# Substitutions in an antibody against a DUF2007 protein

A methionine on a helix lies at the heart of this site, with hydrophobic residues and glutamates for neighbours. The target is a DUF2007 domain-containing protein from Chloroflexota, and the binder is an antibody Fv.

Target sequence: MSWTYLITAPDQLIAEMWSELLSSYGVRARVRAGDTQSFLGVSAYPCRILVDEDDVDRAQELMKSELGVEFSDEP

Starting antibody: VH: EVQLVQSGAEVKKPGESLKISCKGSGYDFRFALIGWVRQMPGKGLEWMGMIRVSRDKTYYSEKFKVQVTISADKSISTAYLQWSSLKASDTAMYYCARRDLSGTLSLDYWGQGTLVTVSS VL: DIVMTQTPLSLSVTPGQPASISCRSSQSLVNSLGNSRLHWYLQKPGQSPQLLIYEASNRFSGVPDRFSGSGSGTDFTLKISRVEAEDVGVYYCMQEFQRPYTFGQGTKVEIK

All structures and effects described here come from computation, and none from experiment. Antibody residues carry H: for the heavy chain or L: for the light chain, while target residues have no prefix. Numbering is sequential along each chain.

In the starting model, that methionine, M17, touches H:L33, H:R52 and H:L101. H:R52 forms salt bridges with E16 and E20, and E20 also pairs with H:R55 and accepts a hydrogen bond from H:S54. H:F31 lies across E20, L21 and S24, while the light chain meets T8, P10 and P46.

Each round modifies the reference, meaning the best design so far, and is judged against it.

## Round 1: H:L33→W and L:S32→M

Is the version with H:L33→W and L:S32→M a better binder than the starting antibody? No, it is predicted to be a poorer one.

In the reference, H:L33 in CDR-H1 rests against M17, while L:S32 in CDR-L1 touches P46 and hydrogen-bonds to the P10 backbone. The variant cannot be placed reliably on the target. Both new side chains are larger and may crowd these contacts, but either could be responsible. Neither is kept.

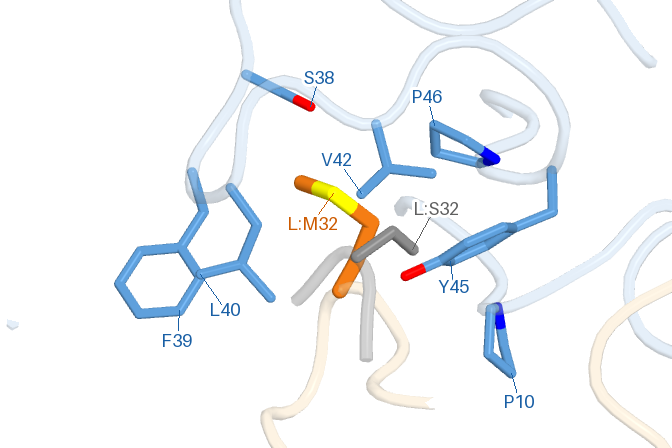
L:S32→M near P10, V42 and P46, with the old side chain gray, the new one orange and target residues blue. These views use one predicted model apiece and draw its polar contacts as dashes; some don't hold up in repeat predictions, and the text doesn't count them.

## Round 2: L:N31→M

Does L:N31→M improve, impair or maintain binding? The prediction is that it impairs binding.

L:N31 in CDR-L1 only grazes P10, yet with methionine there the model finds no convincing complex. So light a contact does not explain the loss, though the small polar amide may help shape the loop. The asparagine stays.

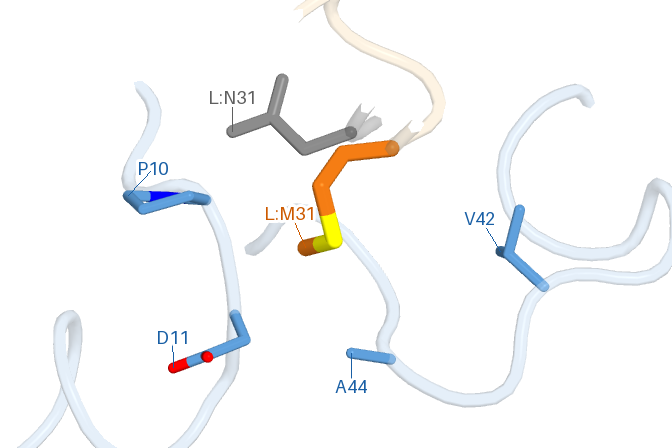
L:N31→M with target residues P10, D11, V42 and A44.

## Round 3: H:A32→W and L:L33→H

Is H:A32→W with L:L33→H an upgrade or a downgrade? A predicted downgrade.

H:A32 in CDR-H1 brushes M17, and L:L33 in CDR-L1 lies against T8 and P10. After the substitutions, the antibody's position is uncertain. Tryptophan may not fit in an alanine's space, or histidine may be too polar for the proline ring of P10. The reference stands.

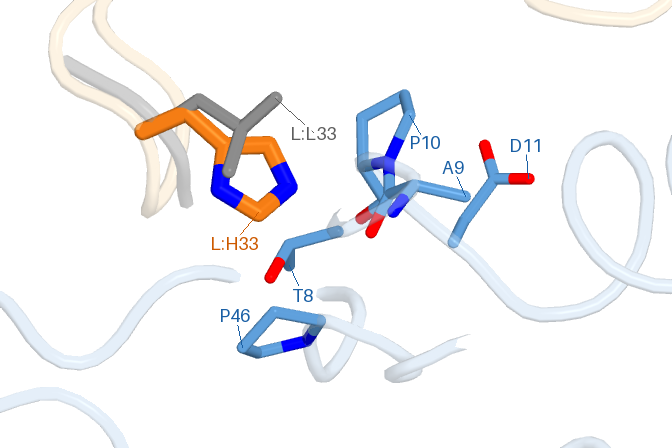
L:L33→H near T8, P10 and P46, with the variant laid onto the reference pose.

## Round 4: H:L33→E and H:S54→T

Will H:L33→E and H:S54→T let the antibody engage the target more strongly? No, less strongly, according to the model.

H:L33 gives M17 a hydrophobic partner, and H:S54 in CDR-H2 hydrogen-bonds to E20. No dependable arrangement emerges for the variant. Glutamate plausibly suits neither the methionine nor the acids nearby, although threonine's extra methyl could also disturb the hydrogen bond. Both are dropped.

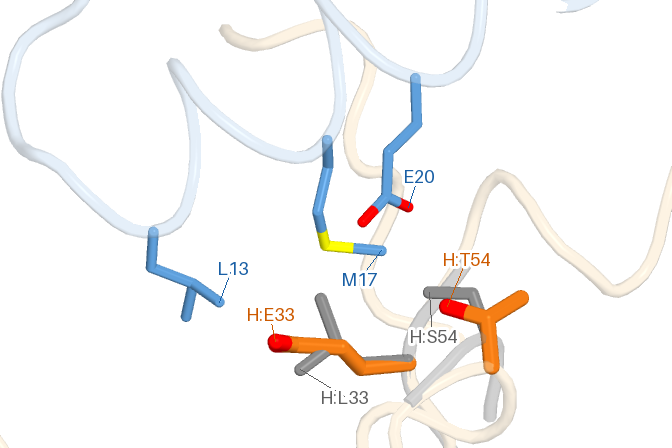
H:L33→E and H:S54→T near L13, M17 and E20, overlaid on the reference pose.

## Round 5: H:L101→E

Does H:L101→E make a better binder than the reference? No, the two are predicted to be on par.

The leucine in CDR-H3 nestles against M17 and L67, and its backbone hydrogen-bonds to W18. The glutamate variant binds in a different pose. H:E101 touches and hydrogen-bonds to T8, forms a salt bridge with R48, and hydrogen-bonds to the backbone of D35, close to that residue's like charge. The tie therefore does not show that the original hydrophobic patch accepts a charge. The leucine stays.

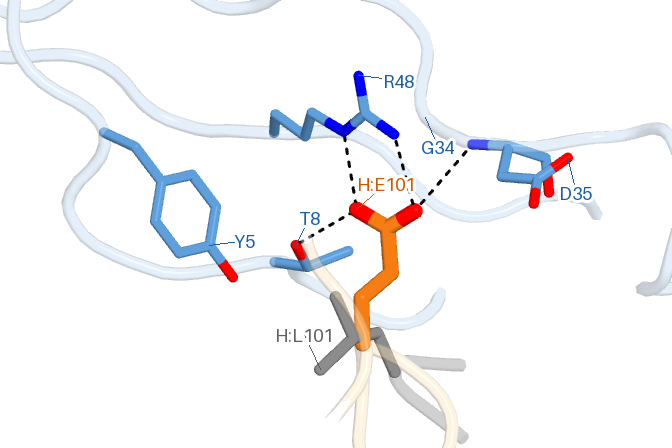
H:L101→E near T8, D35 and R48, with the old binder laid onto the new pose.

## Round 6: H:R30→L and H:G103→W

Do H:R30→L and H:G103→W improve, impair or maintain binding? They are expected to impair it.

H:R30 in CDR-H1 just reaches M17, and H:G103 in CDR-H3 skims W18. The variant has no well-defined placement. Tryptophan may crowd or reshape the loop, and losing arginine may weaken attraction to this acidic target. The round cannot separate these effects, and the pair is discarded.

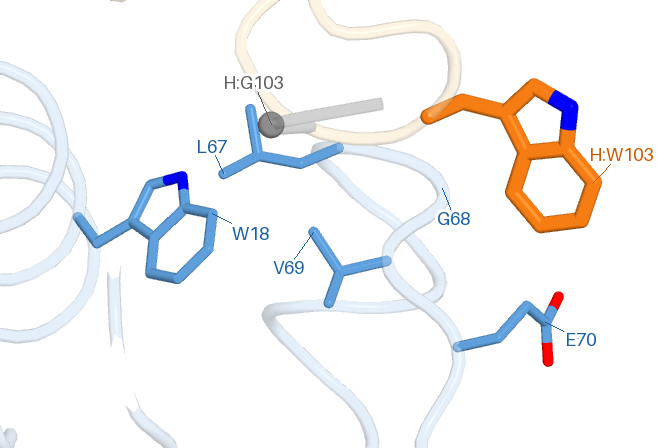
H:G103→W near W18, L67 and V69, superimposed on the reference pose.

## Round 7: H:Y59→I and L:L33→S

For binding, is H:Y59→I with L:L33→S an upgrade or a downgrade? The model calls it a downgrade.

H:Y59 in CDR-H2 leans on L13, while L:L33 covers T8 and P10. Both replacements are smaller, so lost packing is a reasonable guess, but the variant's structure is too uncertain to confirm it. The reference is unchanged.

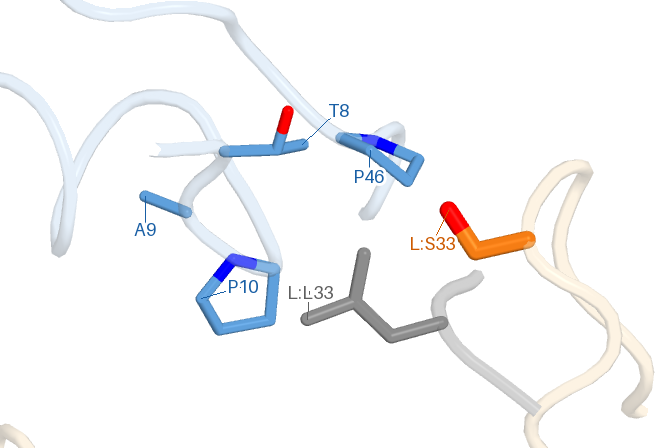
L:L33→S with target residues T8, A9, P10 and P46.

## Round 8: H:S102→F

Will H:S102→F give a stronger hold on the target? No, the predicted hold is weaker.

H:S102 in CDR-H3 lightly touches W18, L67 and V69. Such hydrophobic neighbours might seem to invite an aromatic ring, yet the variant yields no trustworthy complex. There may simply be too little room, and serine is retained.

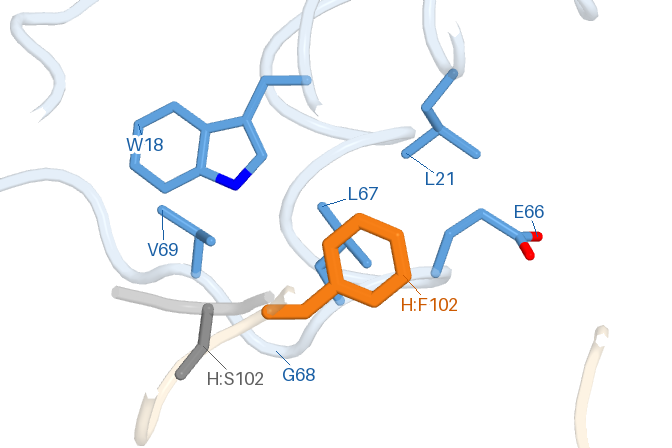
H:S102→F near W18, L67 and V69, with the variant placed on the reference pose.

## Round 9: H:S54→N and H:S102→W

Is the antibody with H:S54→N and H:S102→W the better binder? No, it is computed to be the poorer one.

These replace the hydroxyl that bonds to E20 and the serine bordering W18, L67 and V69, and the model no longer settles on a binding mode. Crowding at H:102 would agree with the phenylalanine result, though H:S54→N may contribute. Neither goes forward.

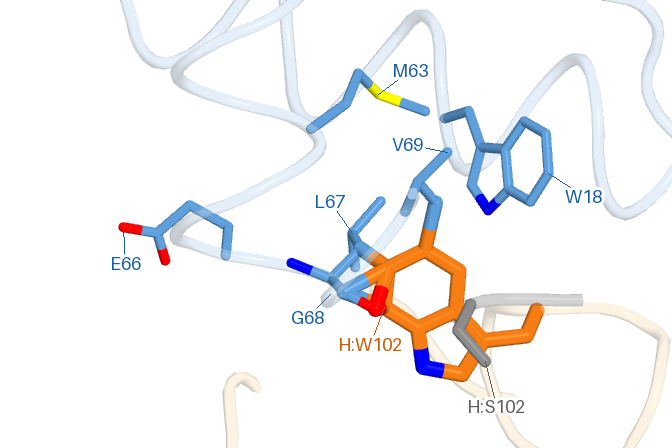
H:S102→W with target residues W18, M63, L67 and V69.

## Round 10: H:Y59→I and L:N31→D

Would H:Y59→I and L:N31→D improve, impair or maintain binding? They likely impair it, by the model's estimate.

The reference has the tyrosine ring against L13 and L:N31 at the edge of P10, whereas the variant's contacts cannot be read with confidence. Isoleucine may cover L13 less well, and aspartate may be unwelcome near D11. Both are set aside.

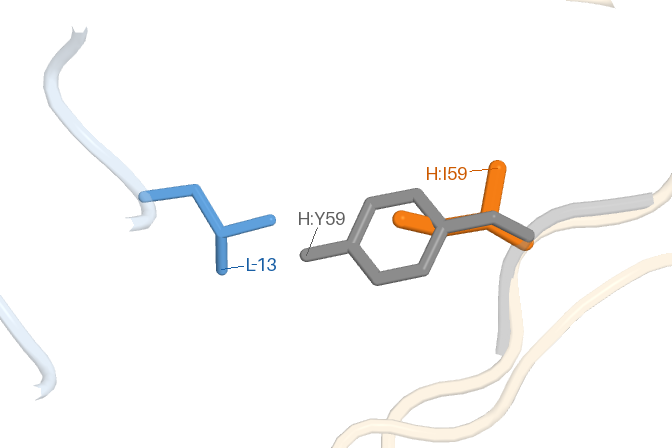
H:Y59→I beside L13, overlaid on the reference pose.

## Round 11: H:D100→N

Is H:D100→N an upgrade or a downgrade? A predicted upgrade.

The aspartate in CDR-H3 has no consistent target contact, and the asparagine only brushes I14. Elsewhere, H:R55 gains packing against E20. The substitution removes a negative charge while preserving size, which plausibly eases repulsion from an acidic target. This variant becomes the reference.

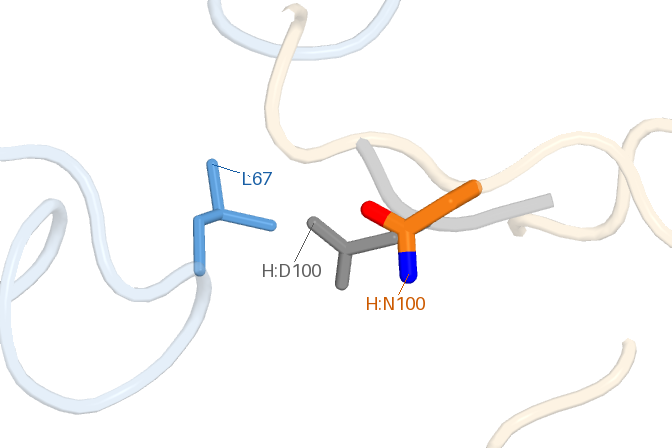
H:D100→N with target residue L67.

## Round 12: H:D28→N

Will H:D28→N let the antibody engage more strongly? Yes, stronger binding is predicted.

H:D28 in CDR-H1 makes no lasting contact, but asparagine hydrogen-bonds to E66. An amide can donate a hydrogen bond to a glutamate that aspartate would repel, which probably accounts for the gain, even though H:R52 loses its packing against L13. The substitution is carried forward.

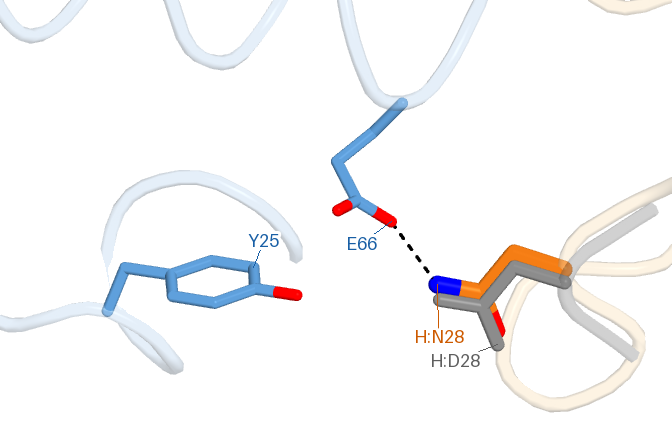
H:D28→N near Y25 and E66, with the old binder laid onto the new pose.

## Round 13: H:L105→V

Is the H:L105→V version a better binder than the reference? No, they are modelled as about equal.

Neither side chain holds a steady target contact from this CDR-H3 position, which may be why shortening it matters little. H:R99 picks up packing against I14 without a clear overall benefit. The reference keeps its leucine.

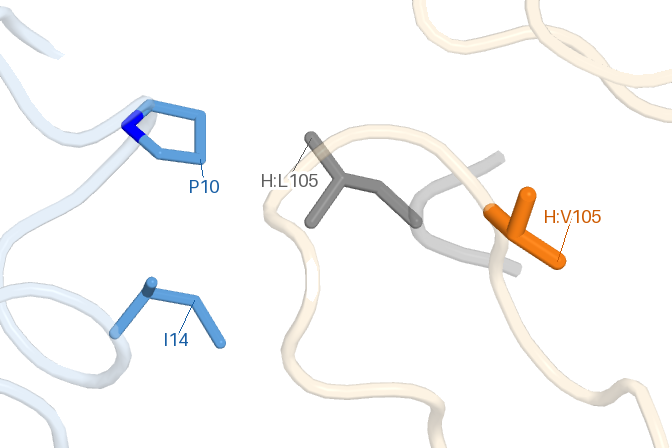
H:L105→V with target residues P10 and I14.

## Round 14: H:Y59→N

Does H:Y59→N improve, impair or maintain binding? It is expected to impair binding.

Tyrosine rests on L13, whereas the shorter, polar asparagine has no regular contact with the target. H:R52 regains its own contact with L13, apparently without making up the difference. This single substitution suggests that the ring is useful, consistent with both rounds involving isoleucine. Tyrosine stays.

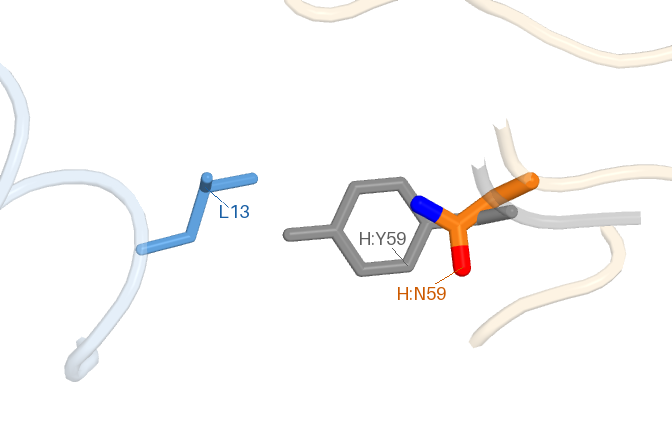
H:Y59→N beside target residue L13.

## Round 15: H:R99→P and L:S32→G

Is H:R99→P with L:S32→G an upgrade or a downgrade? An upgrade, as computed.

Proline in CDR-H3 gives up the arginine's salt bridge with D11 and makes no steady contact itself. Glycine only grazes P46, where serine sits more closely. Meanwhile, L:R37 gains packing against P10. These contacts do not readily explain the improvement. Proline restricts a backbone and glycine frees it, so either loop may settle more favorably. Both substitutions enter the reference.

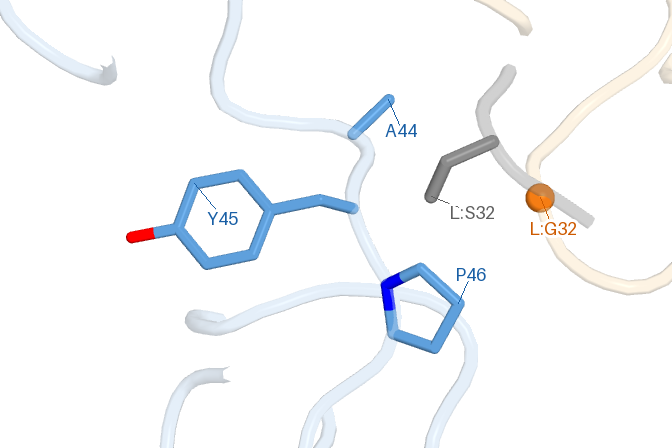
L:S32→G with target residues A44, Y45 and P46.

## Round 16: H:S102→G

Will H:S102→G make the antibody engage more strongly? No, about as strongly, the model predicts.

In the current reference, H:S102 sits against V69. Glycine only skims W18, L67 and V69, and the contact between L:R37 and P10 is lost. Alongside the aromatic variants, this suggests that small size matters more here than the hydroxyl. Serine remains.

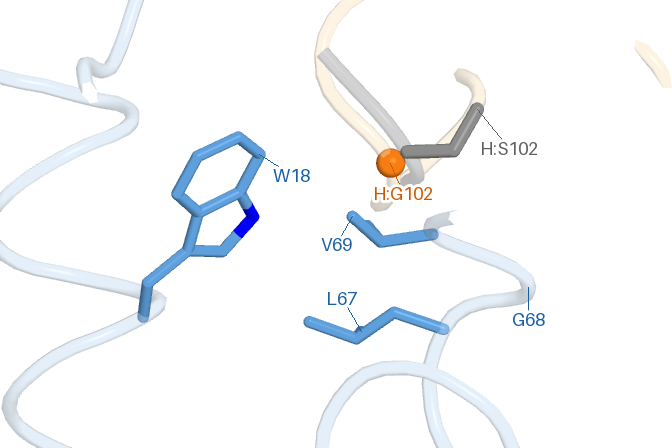
H:S102→G with target residues W18, L67, G68 and V69.

## Round 17: H:A32→S and L:E96→V

Do H:A32→S and L:E96→V make a better binder than the reference? Yes, the variant is predicted to be better.

Serine at H:32 brushes M17 just as alanine does, and neither residue at L:96 in CDR-L3 keeps in touch with the target, so the contacts leave the gain unexplained. Removing another negative charge fits the earlier pattern, but neither substitution is tested alone. Both are kept.

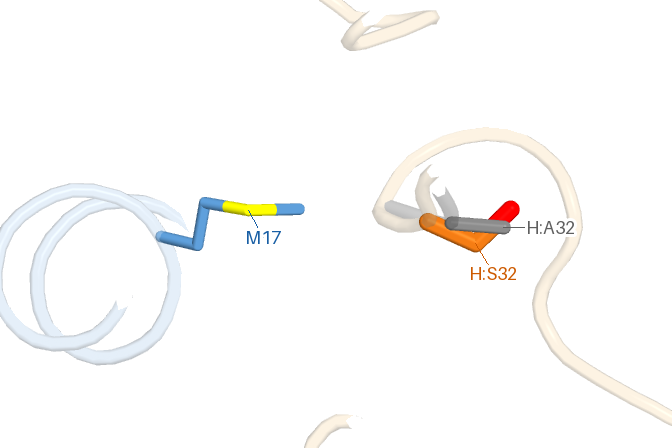
H:A32→S beside target residue M17.

## The resulting design

The best design combines H:D28→N, H:A32→S, H:R99→P, H:D100→N, L:S32→G and L:E96→V. It is predicted to bind far better than the starting antibody, and its interface is modelled with moderate confidence.

Final antibody: VH: EVQLVQSGAEVKKPGESLKISCKGSGYNFRFSLIGWVRQMPGKGLEWMGMIRVSRDKTYYSEKFKVQVTISADKSISTAYLQWSSLKASDTAMYYCARPNLSGTLSLDYWGQGTLVTVSS VL: DIVMTQTPLSLSVTPGQPASISCRSSQSLVNGLGNSRLHWYLQKPGQSPQLLIYEASNRFSGVPDRFSGSGSGTDFTLKISRVEAEDVGVYYCMQVFQRPYTFGQGTKVEIK

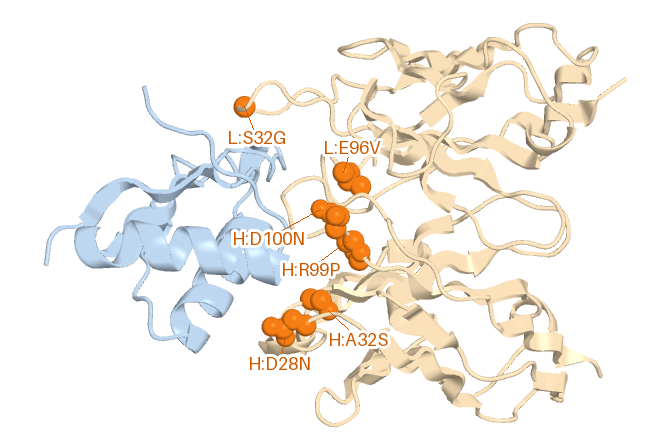
The whole final complex, with the target pale blue, the binder pale orange and side chains that differ from the start as orange spheres.

## What this target wants from a binder

The predictions favor hydrophobic packing around M17, with positive and polar partners for the neighbouring glutamates. H:L33 and H:L101 meet M17, and H:L101 also reaches L67 and bonds to W18 through its backbone. The aromatic H:F31 covers E20, L21 and S24. H:R52 pairs with E16 and E20, supported at E20 by H:R55 and the H:S54 hydroxyl.

Around this core, the final model places L:L33 against T8, P10 and P46, H:L105 against I14, and H:S102 against V69. Tyrosine is preferred to asparagine at H:59, although it is not among the main final contacts, and asparagine is preferred to methionine at L:31.

The clearest predicted gains from single substitutions come from replacing aspartate with neutral asparagine at H:28 and H:100, which suggests avoiding needless negative charge in the loops. The predictions also favor a small residue at H:102. Less certainly, because the evidence comes from paired substitutions, they discourage bulky replacements at H:32, H:33, H:103 and L:32, and polar replacements for H:L33 and L:L33.